# Nanobody variants against ribosomal protein mL53

The target is large ribosomal subunit protein mL53 from Leptosphaeriaceae, possibly a single domain of it.

Target sequence: MITRFLTDVRVTFNPFSPRSKPARLFLSLIPPNARLDGMLIDSKMLPRSSKEPASLTVKFKDGKEMHMDLDKMRITDVMAEVDRHSRQLARKEELSGN

Starting nanobody, numbered sequentially along the chain: QVQLVETGGGLVQAGGSLRLSCVASGGMSRIVIIGWFRQAPGKERDFVAGISIPNGILYYQDSVKGRFTISRDNAKNTVYLQMNSLKPEDTAVYYCKALAYSRDDDDYEYDVWGRGTLVTVSS

Backbone model:
Amino acid sequence: MITRFLTDVRVTFNPFSPRSKPARLFLSLIPPNARLDGMLIDSKMLPRSSKEPASLTVKFKDGKEMHMDLDKMRITDVMAEVDRHSRQLARKEELSGN
Amino acid sequence: QVQLVETGGGLVQAGGSLRLSCVASGGMSRIVIIGWFRQAPGKERDFVAGISIPNGILYYQDSVKGRFTISRDNAKNTVYLQMNSLKPEDTAVYYCKALAYSRDDDDYEYDVWGRGTLVTVSS
Repeated sequence: MITRFLTDVRVTFNPFSPRSKPARLFLSLIPPNARLDGMLIDSKMLPRSSKEPASLTVKFKDGKEMHMDLDKMRITDVMAEVDRHSRQLARKEELSGN
Repeated sequence: QVQLVETGGGLVQAGGSLRLSCVASGGMSRIVIIGWFRQAPGKERDFVAGISIPNGILYYQDSVKGRFTISRDNAKNTVYLQMNSLKPEDTAVYYCKALAYSRDDDDYEYDVWGRGTLVTVSS
């Protein structure tokens, strides 16, 4: 997963639930130095009784936000959505000489 | 398999501090997340704090944020809960809980609980 264009990551899920695997896998794909490099990571725990779906919101360096319902997505679907926009930004950066 | 043992509970006056320890026998390498729950008399077990082992992300219940700090010592296979500015409402049995993999090549995840340690905060 391409993470260098992400500025903000917000995940809301129950991290102690075996059923929250897509959210846990997404967080595991974030490089360990991401916070030191300025990425804002906000991971909120859903209470056990909550009926709210697990969710992911990401913000890119160009200001685009994506909101994803993790109860309806596999981790591969999440990676595909993030990488689609990251590749657009990578191509734009390459063409501008950055 | 992972087994959890809590220590550090006791009696403390309001405003005081206490440090809980949870030792993970079997090591931390298969632990996905580990943390603390508490159960006050007549109430359900409630989440307190947790730490994701692979990425170090911390979780706190709103009522303890700013007063409690979760940390780990990988060399000792231990997770700590530093509890500051304790209130009588913090009186509970504190349980260590982990979500772990049963094997390195197995996607099967299981819960493990410690036996608990009593924290009493007197007014």

All structures and outcomes here are computed predictions, not measurements.

## 1. V32->K + I33->T + K97->Q

The variant V32->K + I33->T + K97->Q ranks worse than the starting design, which remains the incumbent, or best design so far. In that design, V32 of CDR1 rests against target R24, I33 covers target P15 and F16, and K97 of CDR3 also lies against F16. The variant cannot be placed reliably. A lysine beside an arginine and a more polar surface around F16 could both be unfavorable.

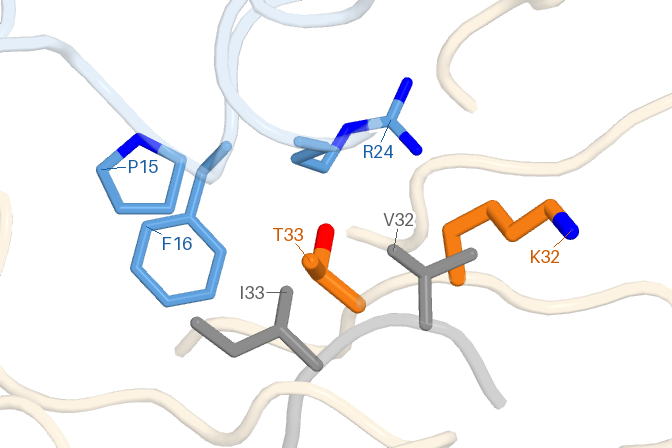
I33->T and V32->K near target P15, F16 and R24, with old side chains gray, new ones orange and target residues blue. Each close-up shows one of several predicted models, with close polar atoms joined by dashes; the discussion ignores those that don't recur across predictions.

## 2. Y59->S + L99->Y + E109->Y

Y59->S + L99->Y + E109->Y also ranks worse. The incumbent's Y59, in CDR2, packs against target P15 and S43 and hydrogen-bonds to the latter. In CDR3, L99 touches target P18 and E109 forms a salt bridge with target R24. The mutations remove a ring and a charge while enlarging position 99, and no dependable pose emerges to separate these effects.

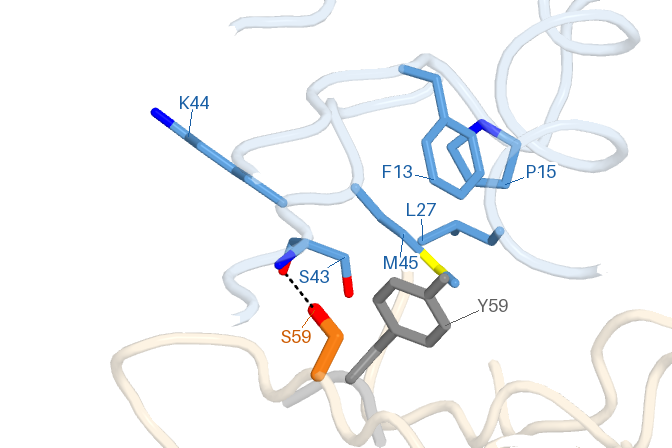
Y59->S beside target F13, P15, S43 and M45.

## 3. I33->L + E109->L

With I33->L + E109->L, the nanobody ranks below the incumbent, and its placement is uncertain. Leucine keeps position 33 hydrophobic but changes the shape offered to target P15 and F16. At 109 it cannot pair with target R24, so the missing salt bridge is a plausible, though not isolated, cause.

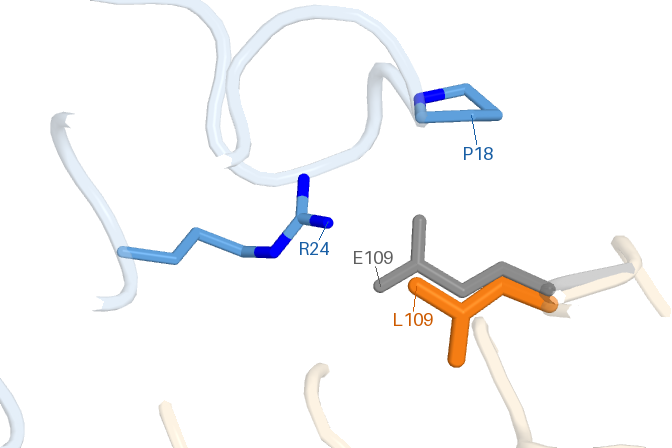
E109->L near target P18 and R24, with the variant superimposed on the incumbent's pose.

## 4. I33->V + L99->V

I33->V + L99->V ranks about level with the incumbent and is not carried forward. The binder's V33 still covers target P15 and F16, while position 99 trades target P18 for F16. This nonpolar loop appears to accept slightly smaller aliphatic side chains, with no evident gain.

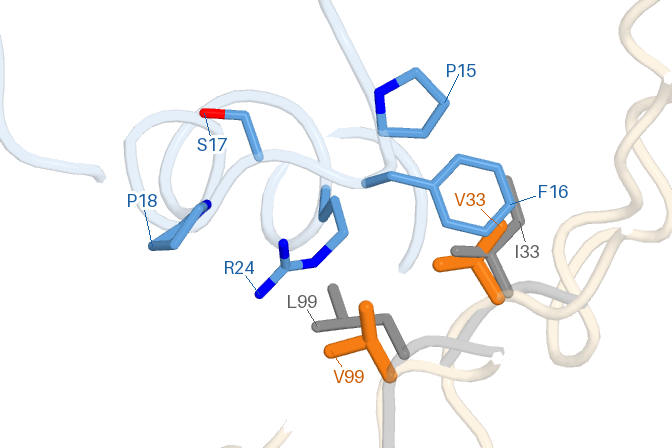
I33->V and L99->V around target P15, F16, P18 and R24.

## 5. P54->N

The single mutation P54->N ranks worse. P54, in CDR2, has no persistent contact with the target, and the variant yields no trustworthy pose, so contacts do not explain the result. Replacing proline frees the backbone, which may unsettle the loop in this sequence context.

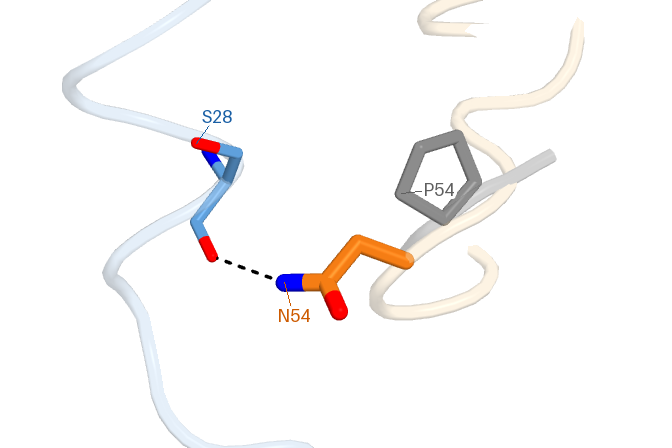
P54->N beside target S28.

## 6. I33->L + N55->Y + Y59->R

A worse ranking follows I33->L + N55->Y + Y59->R. In the incumbent, N55 of CDR2 hydrogen-bonds to the backbone of target L27, while I33 and Y59 share target P15. The variant puts a bulky ring in place of the small amide and a flexible cation in place of the ring at 59. Its position on the target is unresolved, and any of the mutations could be responsible.

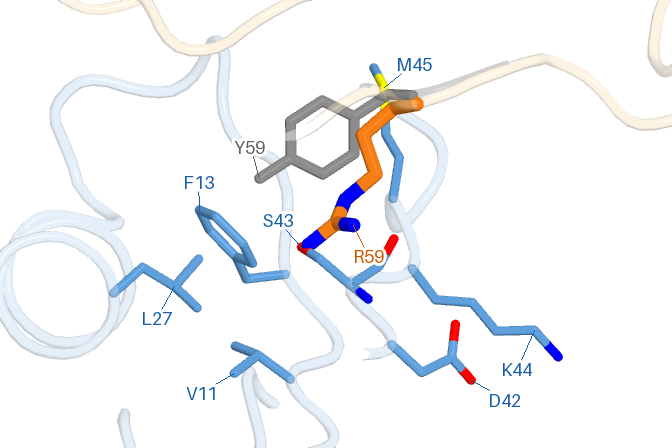
Y59->R near target F13, S43 and M45, with the variant superimposed on the incumbent's pose.

## 7. I34->L + I57->R + K97->L

I34->L + I57->R + K97->L ranks worse, leaving the starting design as the incumbent. There, I34 of CDR1 only grazes target F16, K97 packs against it, and I57 of CDR2 meets target L27. Arginine at 57 would bring charge to a hydrophobic contact, but without a credible pose this is only one possible explanation.

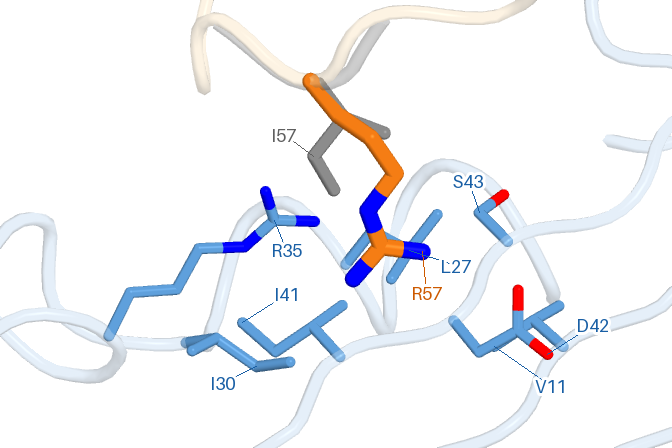
I57->R near target L27, R35 and I41, with the variant superimposed on the incumbent's pose.

## 8. P54->N + N55->L + D106->Y

P54->N + N55->L + D106->Y ranks far better and becomes the incumbent. Where proline had no lasting contact, N54 packs on target S28 and hydrogen-bonds to the backbone of L27, S28 and I30, at the end of a helix. L55 gives up the hydrogen bond of N55 and lies against the hydrophobic target residues L27, I30 and I41. In CDR3, Y106 covers target L25 and L29, whereas the aspartate had no steady partner.

Elsewhere, framework D46 gains a salt bridge with target R48, binder L99 reaches target F16, and binder Y101 reaches target L25. The salt bridge from binder D107 to target K21 is lost. Since P54->N alone ranks worse, its value seems to depend on the accompanying mutations. Perhaps N54 takes over the backbone bonding while L55 and Y106 bury nonpolar surface.

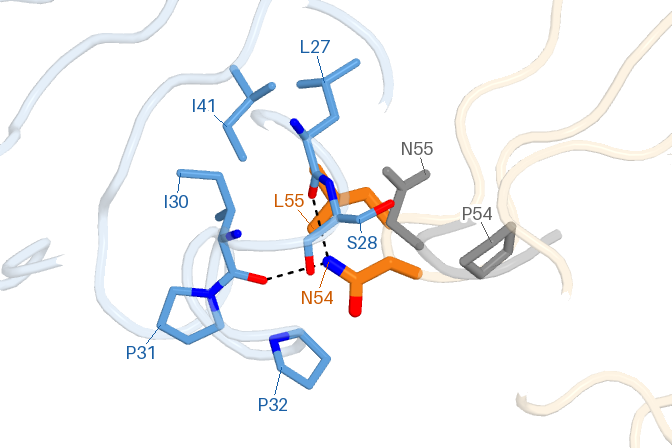
N55->L and P54->N among target L27, S28, I30 and I41.

## 9. Y106->A + E109->S

Against the new incumbent, Y106->A + E109->S ranks far worse. Alanine lacks the ring that covers target L25 and L29. Serine is too short and neutral to replace E109, which packs on target K21 and pairs with R24. No reliable pose survives, which suggests that at least one of these CDR3 contacts anchors the nanobody on the helix.

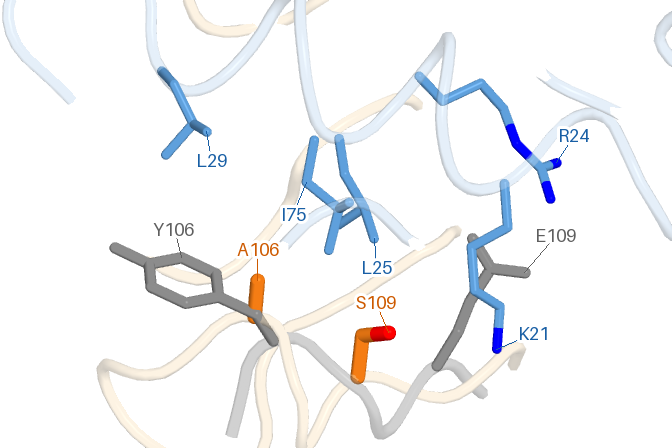
Y106->A and E109->S facing target K21, R24, L25 and L29.

## 10. N54->I

N54->I, on its own, ranks far worse, with no well-defined complex. The isoleucine side chain cannot form the hydrogen bonds that the incumbent's asparagine makes to the backbone of target L27, S28 and I30. Those backbone groups probably need a polar partner once covered, and a branched side chain may also strain CDR2.

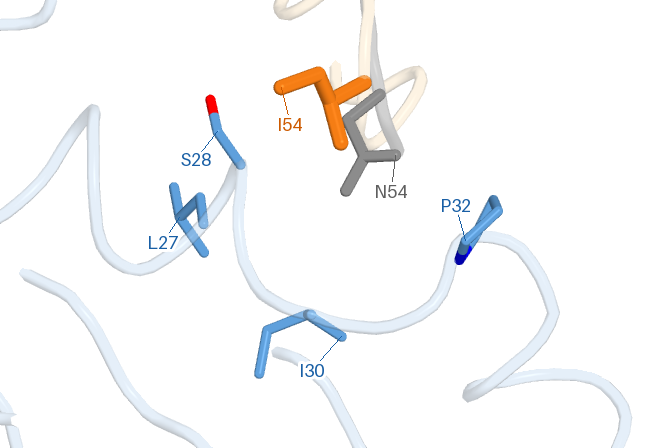
N54->I near target L27, S28 and I30, with the variant superimposed on the incumbent's pose.

## 11. Y106->K

The ranking is far worse for Y106->K, and the pose becomes uncertain. Here the binder's tyrosine is tested in isolation. A flexible, charged lysine seems a poor substitute for a broad ring over target L25 and L29, especially on a helix that already carries the positive K21 and R24.

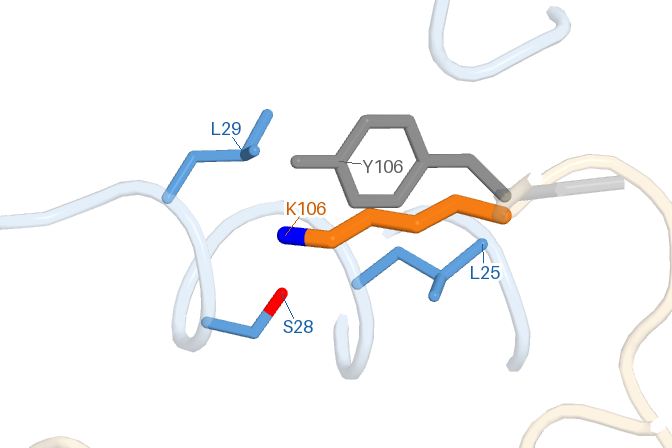
Y106->K beside target L25, S28 and L29.

## 12. I34->M + I57->F

I34->M + I57->F ranks better, and both mutations pass into the incumbent. Before the change, binder I57 packs only on target S43, whereas F57 extends along the strand over I41, D42 and S43. M34, like the isoleucine before it, just brushes target F16, and binder L55 loses its contact with target L27. Wider coverage of the strand is the likelier source of the gain, although neither mutation is tested alone.

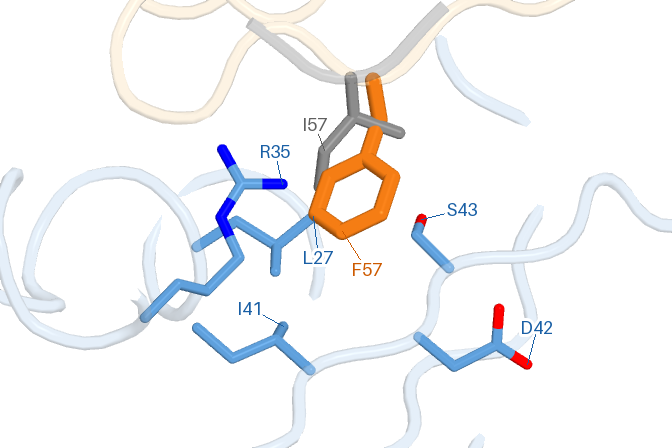
I57->F along target I41, D42 and S43.

## 13. L55->F + Y106->R

The pair L55->F + Y106->R ranks far worse and has no convincing placement. In the incumbent, L55 fits against target I30 and I41 and makes a backbone hydrogen bond to R35, while Y106 covers target L25, L29 and I75. Phenylalanine may crowd the first site. Arginine brings positive charge to the second, as lysine does in variant 11, and could alone account for the drop.

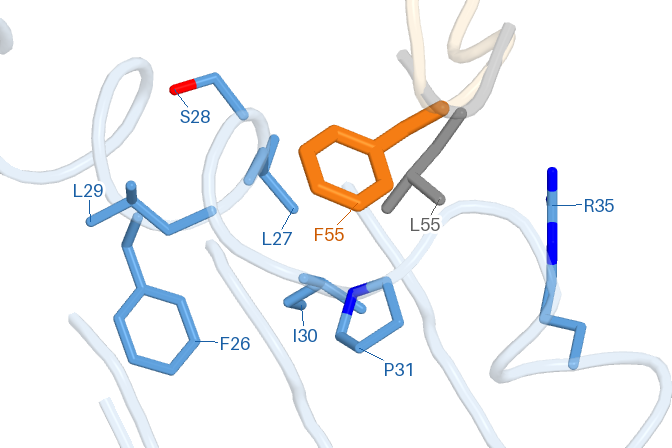
L55->F near target L27, I30 and R35, with the variant superimposed on the incumbent's pose.

## 14. Y106->I + E109->W

Y106->I + E109->W likewise ranks far worse. Isoleucine is hydrophobic but may lack the reach to span target L25, L29 and I75. Tryptophan at 109 removes the salt bridge to target R24 and adds bulk beside K21. The pose is indeterminate, so hydrophobicity alone does not appear to satisfy this pair of positions.

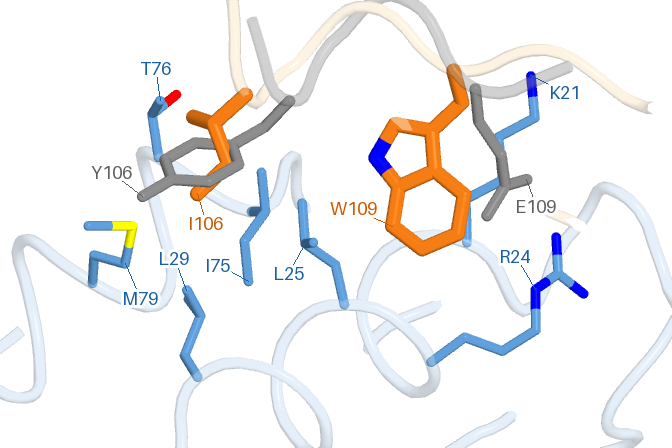
Y106->I and E109->W near target K21, R24, L25, L29 and I75.

## 15. N54->T + L99->I + E109->I

Combining N54->T + L99->I + E109->I gives a variant that ranks far worse and cannot be docked with confidence. Threonine is polar but shorter than asparagine, and may not reach the target backbone around L27 to I30. Isoleucine reshapes position 99, where leucine lies against target F16 and R24, and at 109 it abolishes the pairing with R24. Their separate costs are unknown.

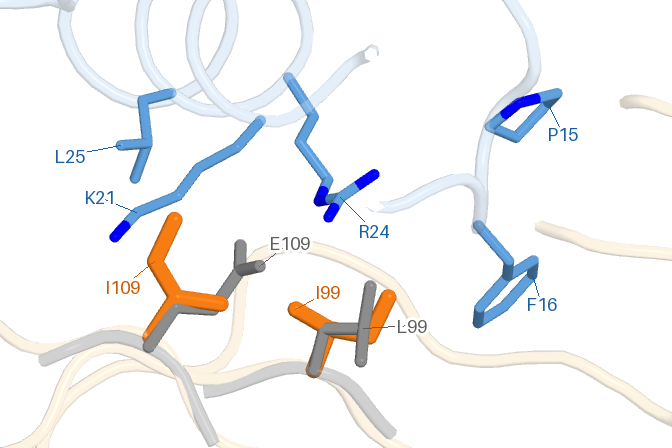
E109->I and L99->I near target F16, K21 and R24, with the variant superimposed on the incumbent's pose.

## 16. Y59->F + Y106->W

Y59->F + Y106->W ranks worse, although the complex remains well defined. The binder's F59 keeps the tyrosine's packing on target F13, P15, S43 and M45 but loses the hydrogen bond to S43. W106 still covers target L25 and L29 and touches M79 instead of I75. Binder L55 regains target L27, while N54 loses its bond to the backbone of target S28. Rings at 59 and 106 seem sufficient to hold the pose, and the lost hydrogen bonds or the larger indole may explain the decline.

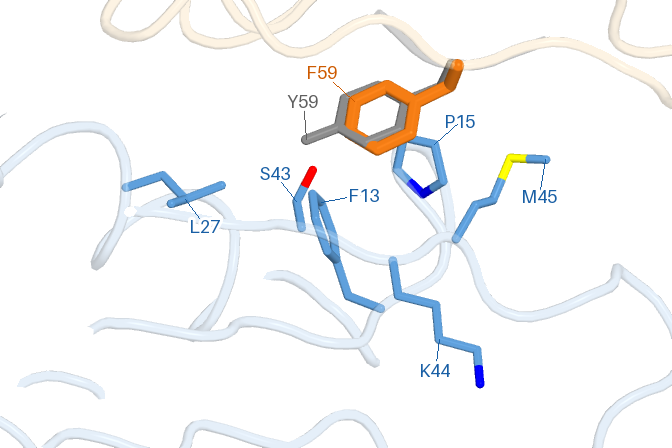
Y59->F against target F13, P15, S43 and M45.

## 17. F57->Y

F57->Y ranks far worse despite adding only a hydroxyl. The incumbent's phenylalanine lies along target I41, D42 and S43, but the tyrosine variant has no dependable pose. The hydroxyl may clash or be buried without a partner, though the contacts do not account for so large an effect.

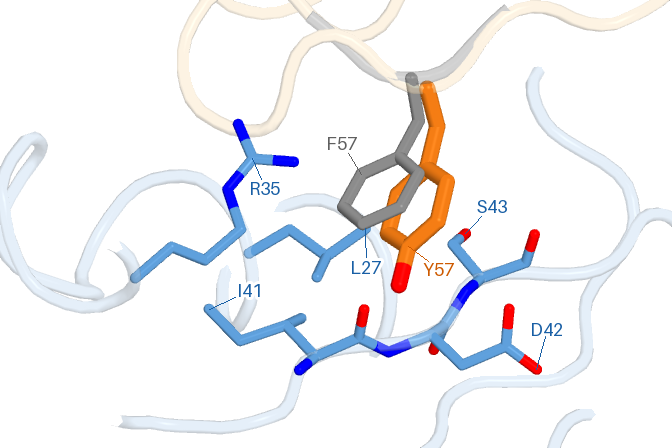
F57->Y near target I41, D42 and S43, with the variant superimposed on the incumbent's pose.

## 18. S52->E

S52->E ranks better and replaces the incumbent. Serine at this CDR2 position has no sustained target contact, whereas glutamate packs on target L27, presumably through its methylene groups. Binder R30 gains a hydrogen bond to target S28 and binder I33 reaches target R24, while N54 loses its bond to the S28 backbone. E52 forms no salt bridge with the target, so the gain may reflect added packing and a small adjustment of CDR1.

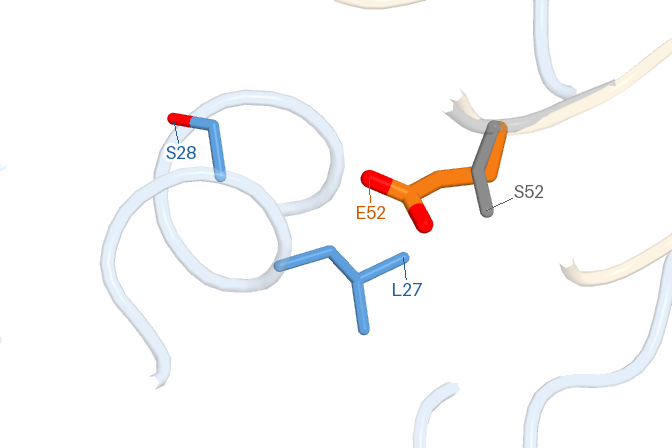
S52->E beside target L27 and S28.

## Final design and target preferences

The best design carries I34->M + S52->E + P54->N + N55->L + I57->F + D106->Y. It ranks far better than the start and has a confidently predicted interface.

Final sequence: QVQLVETGGGLVQAGGSLRLSCVASGGMSRIVIMGWFRQAPGKERDFVAGIEINLGFLYYQDSVKGRFTISRDNAKNTVYLQMNSLKPEDTAVYYCKALAYSRDDYDYEYDVWGRGTLVTVSS

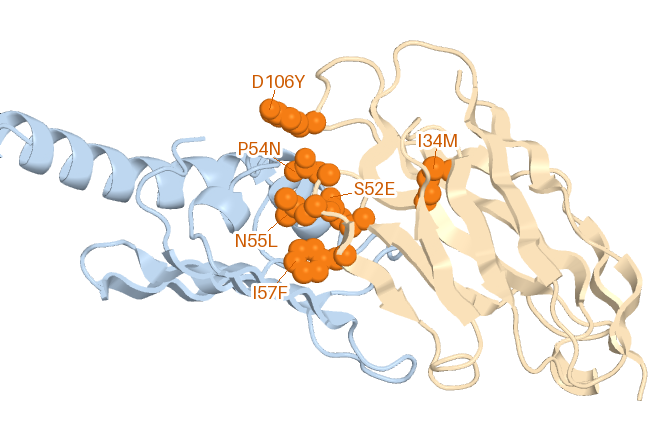
The final complex, with the target pale blue, the binder pale orange and side chains that differ from the start as orange spheres.

The predictions favor nonpolar cover for the target's P15 and F16 loop. Binder I33, L99, the aliphatic stem of K97 and framework F37 and F47 supply it, and valines are tolerated together at 33 and 99. Along the target strands, they favor phenylalanine at binder position 57 over I41 to S43, and tyrosine at 59, which spans F13, P15 and M45 and hydrogen-bonds to S43.

Where the target helix ends at L27 to I30, the preferred arrangement is an asparagine at 54 bonding to the backbone, a leucine at 55 against I30 and I41, and a glutamate at 52 against L27. The asparagine is favored only in combination, having entered with L55 and Y106. In CDR3, the models prefer tyrosine at 106 over target L25, L29 and I75, and glutamate at 109 opposite target R24.

The clearest changes to avoid are isoleucine at 54, tyrosine at 57 and lysine at 106, each of which alone ranks far worse. Every variant that gives up E109, or the aromatic ring at 59 or 106 once present, also ranks worse, though nearly all of these carry other mutations too.